# Mutating a minibinder against phosphomannomutase

The target was phosphomannomutase from Campylobacterota, possibly a single domain of it.

Target sequence: MKSFKIKDRIFKLSDIKRFYTAVVIKSGYGDEVTEISFKWFDSEGKGRVEPIGFGIFIITKDEHKYQFLFNTREELDEQMGLIHLEINHP

Starting binder: GLGPGAARITFEELRRLTAPHDPALHRAALGRLARAAAVPDPSLRRELQQAAVFRFIRDADPSADVDLDDIEVDDDRGTIRLSPAALEVLRRN

Here is the predicted structure of the unmutated complex.
Amino acid sequence: MKSFKIKDRIFKLSDIKRFYTAVVIKSGYGDEVTEISFKWFDSEGKGRVEPIGFGIFIITKDEHKYQFLFNTREELDEQMGLIHLEINHP
Amino acid sequence: GLGPGAARITFEELRRLTAPHDPALHRAALGRLARAAAVPDPSLRRELQQAAVFRFIRDADPSADVDLDDIEVDDDRGTIRLSPAALEVLRRN
């Protein structure tokens, strides 16, 4: 059984319906936030937007939604690396 | 991501396809699209438009296999390219 941990929560791979990452920014209208792609952020977004955080988003098969925001790109990348290792080296 | 099966629709068709869905989701999508359209920077504007469509699709069907790379605004044509999965969510009766 493959599983991984983010902060204090453990996820079984078999329980995951959706897993994605995105950069979270303020849209410029009040408190509105939006999710944008890493592809765009890395190529064009620096100097155009200020990220609030770098997120991992999970929806489990029972429809629960989990959001984990990291303050820096490096922290997100480190967490993704840990997930990769945990899935491949149980 | 977009592949050879990608569809192309206009923003008018997008508005028409979102209208039969939950009225709150429809109103939110129109609001996000209108606010995005007001952004002067074309690159940021396109990304925010794509994000608005993604948010609608995720909220309408959280189980759909759709991510941000499945949605691409084409300013030159005034259209949106969509993966088959993204379009299927929009067309659901």

Every structure, and every gain, loss or neutral effect described here, was computed rather than measured.

## Helix 3 and the loop leading into it

For the mutation F54W, predicted binding improved over the starting design. In helix 3 of the binder, F54 had rested against target Y20 alone, while tryptophan also reached target A22 and E35. The larger ring probably covered more of these strands, outweighing a lost salt bridge between binder R32 and target E32. This variant became the working design.

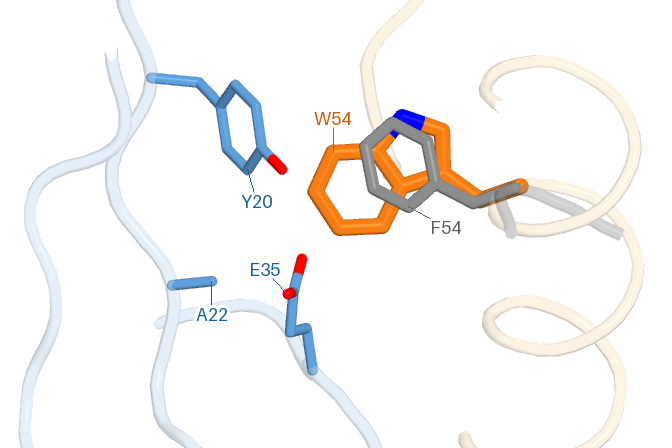
F54W beside target Y20, A22 and E35, with the old side chain gray, the new one orange and target residues blue. Throughout, dashed lines are the polar contacts of just the one model drawn; the text counts only contacts that most of the models share.

Given D41I/R58M, predicted binding dropped sharply, and the variant was set aside. Binder D41, in the loop before helix 3, had formed a salt bridge with target R48. Binder R58, in the helix, had paired with target E35 while lying against Y20 and hydrogen bonding to it. Hydrophobic replacements cannot make those polar interactions, and no reliable complex emerged.

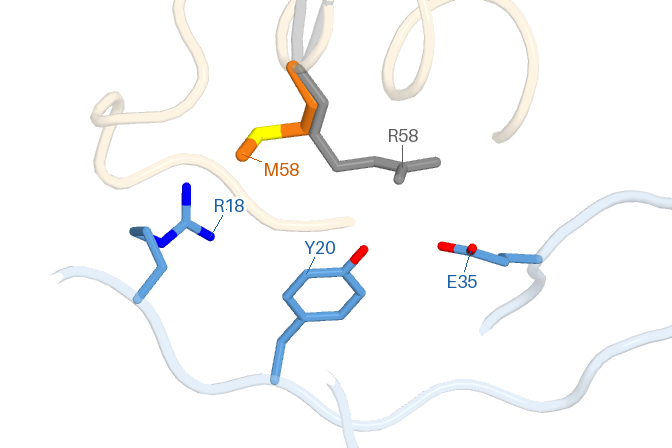
R58M near target R18, Y20 and E35, with the variant laid onto the earlier design's pose.

The binder bearing A51F was predicted to engage the target far less tightly than the working design. Its helix 3 alanine had only grazed target T34, E35 and I36, and with phenylalanine the binder could not be placed with confidence. Those light contacts may have marked a gap too narrow for a ring. A51 stayed.

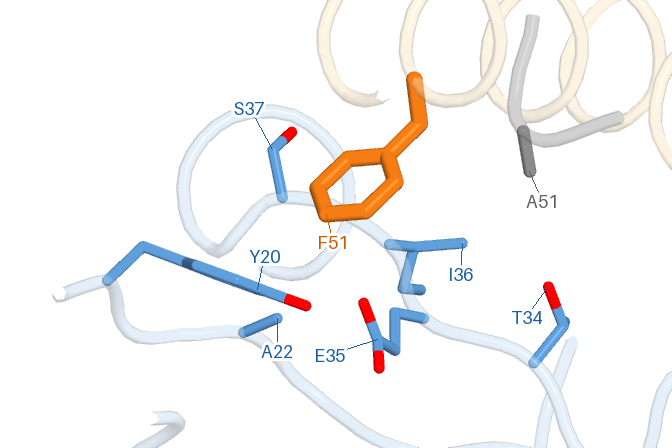
A51F near target T34, E35 and I36.

The L44Y variant, set against the working design, was a much weaker binder in the prediction. Binder L44 in helix 3 had nestled against target W40 and V49. Tyrosine kept these partners and added I25, while binder D65 gained a salt bridge to target R18. The contacts did not explain the loss, though a bulky, polar-tipped ring may suit this hydrophobic patch poorly. Leucine was retained.

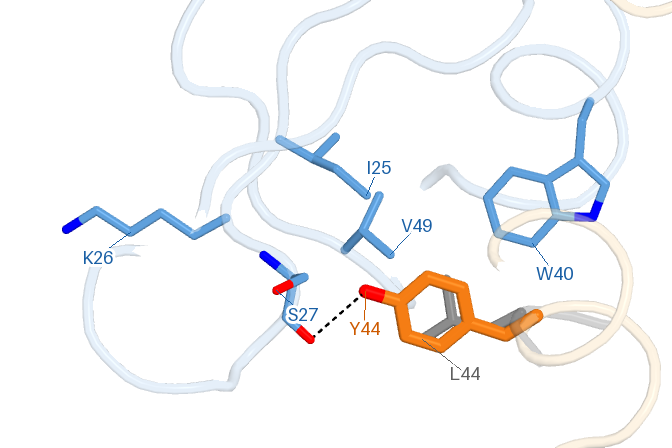
L44Y among target I25, W40 and V49.

D41A/R58M greatly weakened modelled binding and was discarded. A41 had no lasting contact in place of the salt bridge to target R48, and M58 lay against target R18 instead of Y20 and E35. Binder R55 took over the pairing with E35, evidently without making up the loss, and binder W54 slipped off target A22.

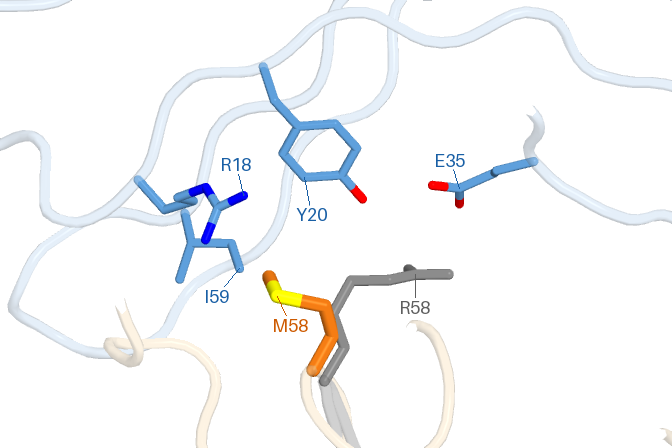
R58M near target R18, Y20 and E35.

The predicted effect of D41A alone was also a large reduction, so the aspartate stayed. The salt bridge to target R48 disappeared again, as did the contact between binder W54 and target A22. This pointed to the charge pair as an important anchor. It also meant that the preceding double mutants revealed little about R58M itself.

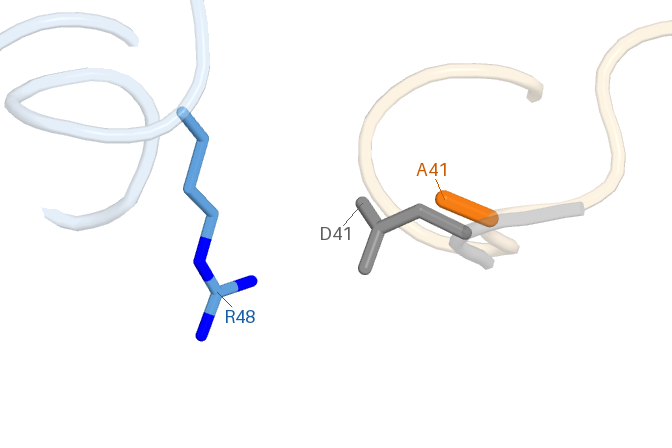
D41A opposite target R48.

For E47F, computed binding fell far below that of the working design, which was kept. Binder E47 in helix 3 had lain along target I36 and W40 and hydrogen bonded to both the side chain and backbone of S37. Phenylalanine gave no dependable binding arrangement. Despite its hydrophobic neighbors, this position probably needed a hydrogen bond acceptor at its tip.

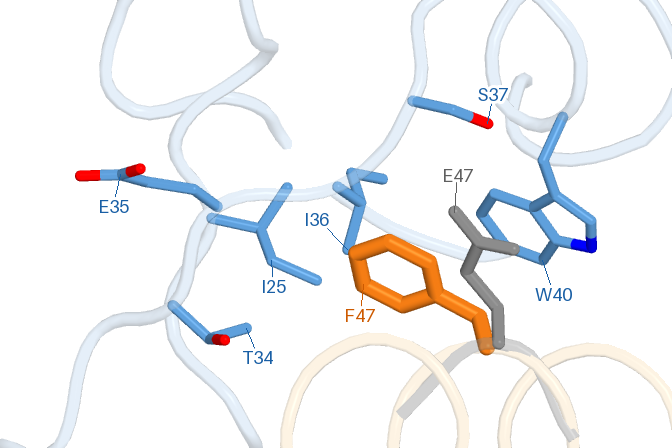
E47F near target I36, S37 and W40, with the variant laid onto the earlier design's pose.

## Helices 2 and 3 and the adjoining loop

With R35E, predicted binding stayed about level, and the mutation was not adopted. Binder R35 in helix 2 had leaned on target Y29 and formed a salt bridge with E32. Glutamate touched target G28 and Y29, while binder R32 moved in against Y29 and paired with E32. That neighboring arginine may explain why a charge reversal was tolerated.

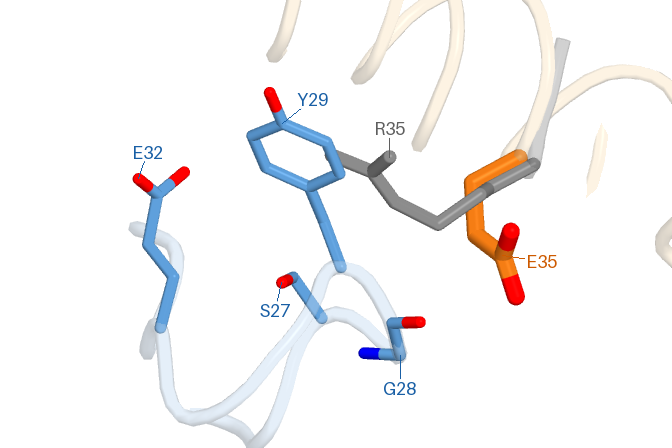
R35E beside target G28, Y29 and E32.

The binder carrying A51Q/D69S was expected to hold the target much less tightly than the working design, and was dropped. No trustworthy pose was found. Binder D69, in the loop after helix 3, had only brushed target K39. The mutations could not be separated, but the result agreed with A51F in suggesting little room beside target T34, E35 and I36.

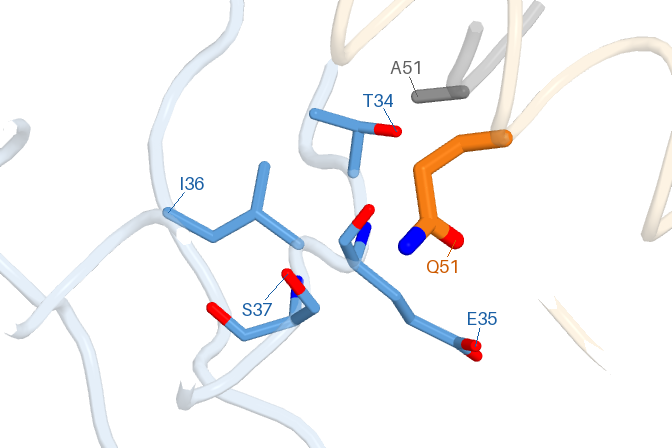
A51Q near target T34, E35, I36 and S37.

The R35Y/S43E variant also bound far more weakly than the working design in the prediction, with no convincing complex, and went no further. Tyrosine removed the charge facing target E32. Binder S43 in helix 3 had hydrogen bonded to target W40 and E44, so glutamate there could have brought crowding and charge repulsion. Since R35E had been tolerated, S43E was the likelier cause, though it was not tested alone.

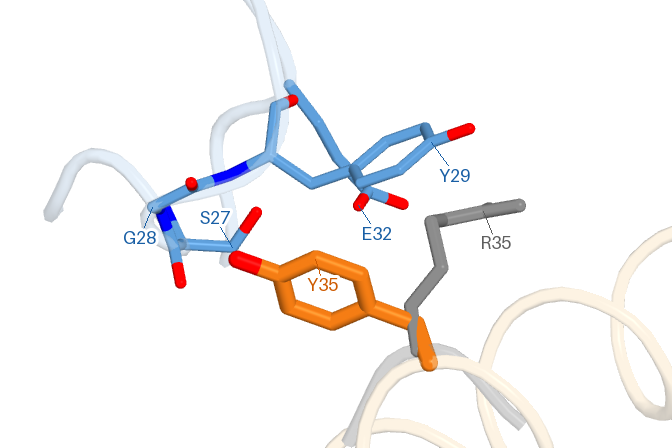
R35Y near target Y29 and E32, with the variant laid onto the earlier design's pose.

L44W/S63W severely weakened predicted binding and was not kept. Tryptophans replaced the leucine against target W40 and V49 and a loop serine against target K17, leaving the binder's placement uncertain. Either could have been too bulky, although L44Y had already suggested that position 44 accommodated large rings poorly.

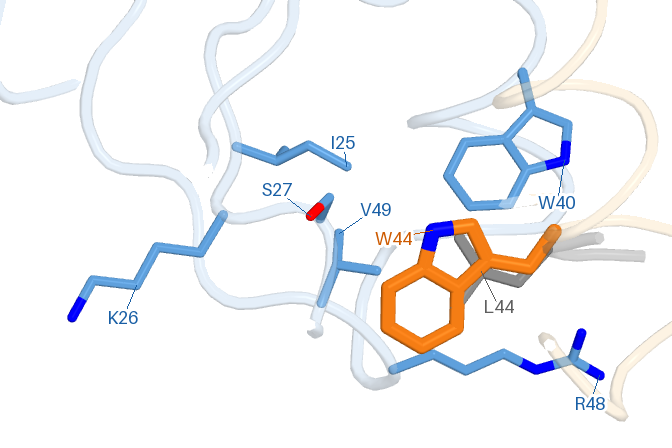
L44W among target I25, W40, R48 and V49.

## The loop after helix 3 and its surroundings

The computed effect of A24D/L68F was an improvement, and this variant became the working design. Binder position 24 in helix 2 had no steady target contact before or after. In the loop, L68 had touched target I36 and S37, and phenylalanine extended this to A22 and E35, while binder W54 gave up A22. Broader packing by the ring was a plausible explanation, but a contribution from A24D could not be excluded.

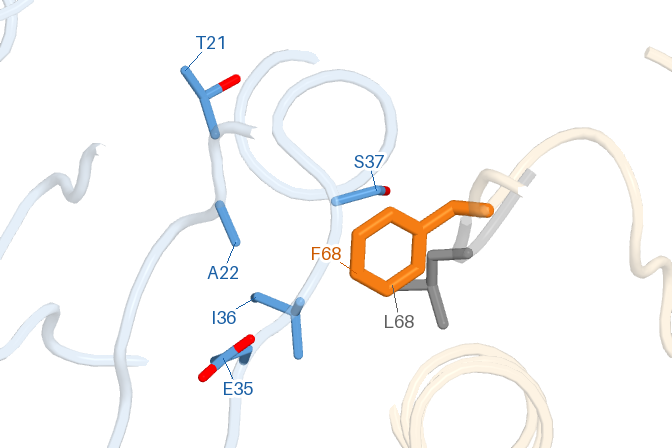
L68F against target A22, E35, I36 and S37.

Given V66D, predicted binding dropped, so valine was retained. The backbone of binder V66 had hydrogen bonded to target R18. Aspartate exchanged this for a salt bridge to the same arginine, and the backbone of binder P62 gained a hydrogen bond to it. The contacts alone did not account for the decline. An exposed salt bridge may not have repaid the cost of stripping water from the charges.

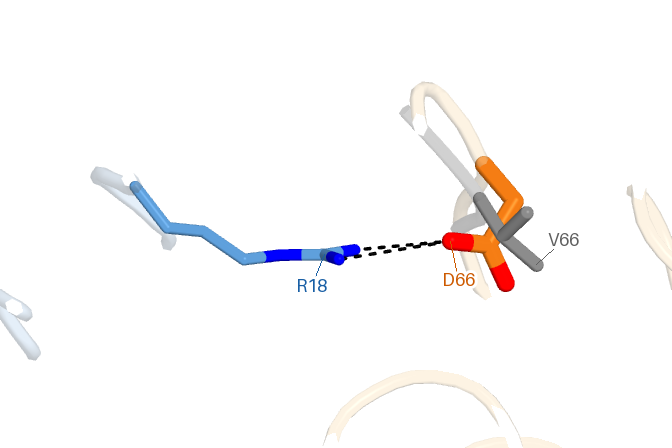
V66D beside target R18.

The binder bearing Q50K/D65N was predicted to engage the target more tightly, and both mutations entered the working design. In helix 3, K50 skimmed target S37 just as glutamine had. In the loop, N65 lightly touched target R18, where aspartate had made no steady contact. These small differences did not explain the gain. Both mutations made the binder's net charge more positive, but neither was tested alone.

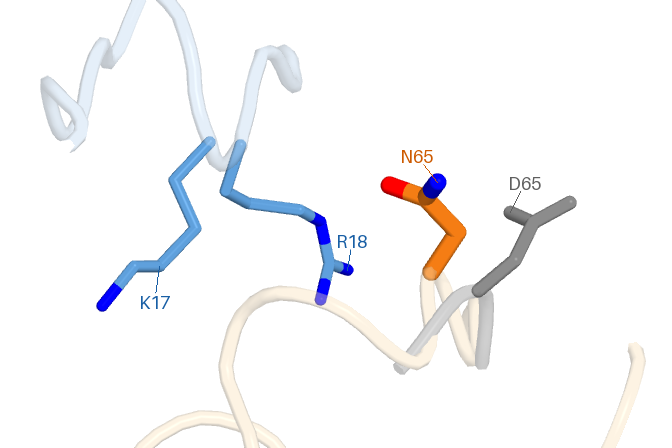
D65N near target K17 and R18.

The P84D variant and the working design bound about equally in the prediction. Neither proline nor aspartate at this helix 4 position made a lasting contact with the target, consistent with a site outside the interface. The mutation was left out.

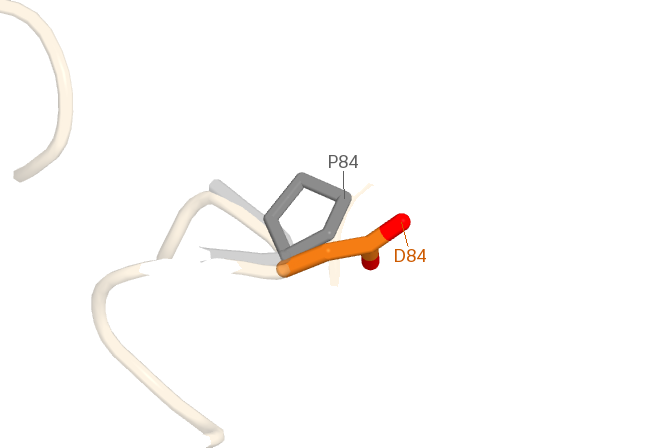
P84D, with no target residue close enough to be drawn.

## Helix 2 and nearby loop positions

R35S/D69N left modelled binding essentially as it was and was not carried forward. S35 still touched target Y29 but lost the salt bridge to E32, which binder R32 supplied instead, as it had with R35E. N69 brushed target K39 much as aspartate had, and binder R55 gained a hydrogen bond to the backbone of target V33. This edge again appeared adaptable.

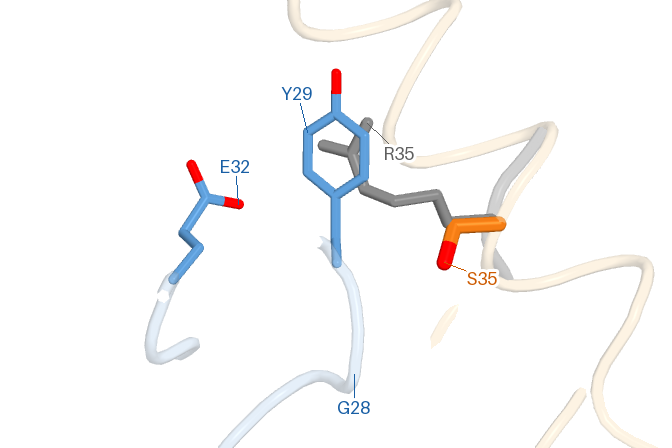
R35S beside target G28, Y29 and E32.

The predicted effect of R35M/D41G was a reduction, and the working design stood. M35 stayed against target Y29, with binder R32 again pairing with E32. G41 lost the salt bridge to target R48, and the backbone hydrogen bond between binder S43 and target W40 went too. In light of D41A, losing the aspartate was the more probable cause.

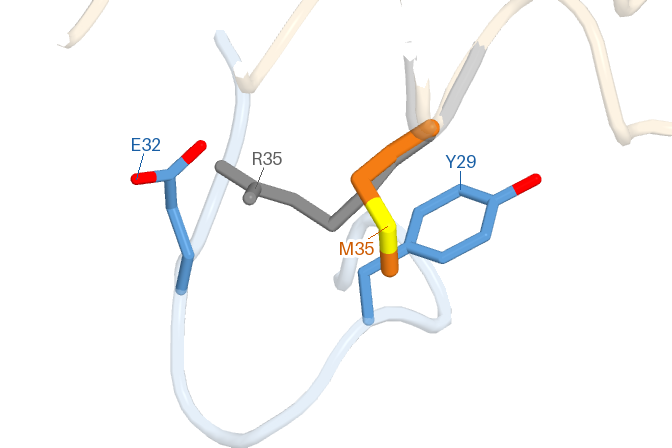
R35M beside target Y29 and E32.

## The complex and the target's preferences

The best design combined A24D, Q50K, F54W, D65N and L68F. It had a confidently modelled interface and was predicted to bind far better than the starting design.

Final binder: GLGPGAARITFEELRRLTAPHDPDLHRAALGRLARAAAVPDPSLRRELQKAAVWRFIRDADPSANVDFDDIEVDDDRGTIRLSPAALEVLRRN

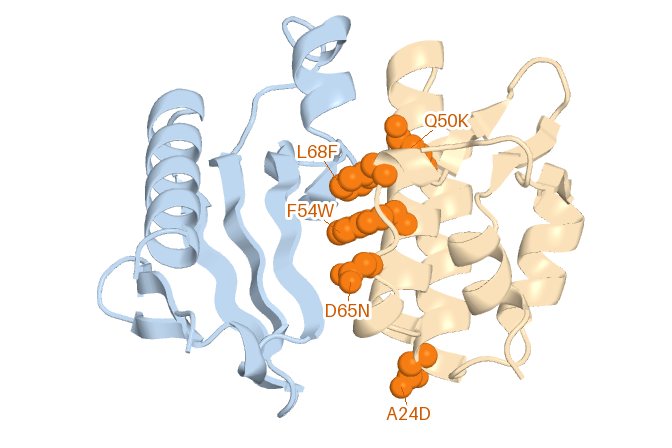
The whole final complex, with the target pale blue, the binder pale orange and side chains that differ from the start as orange spheres.

The predictions favored an interface built on binder helix 3 and its flanking loops. Near target R48, V49 and W40, they favored aspartate at binder position 41 for the salt bridge and leucine at 44 for hydrophobic packing. Glutamate at 47 hydrogen bonded to target S37, and a small alanine suited position 51. S43 and R58 supplied further polar contacts, though neither was mutated alone.

Added bulk was favored over the target's strands: tryptophan at binder position 54 against Y20 and E35, and probably phenylalanine at 68 against A22 and E35 through S37. The binder's loop met target R18 through the backbones of P62 and V66. Position 35 tolerated some substitutions, apparently because binder R32 could take over target E32.

The predictions argued against removing the charge at binder position 41, placing aromatic rings at 44, 47 or 51, and introducing aspartate at 66, even where a mutation added new contacts.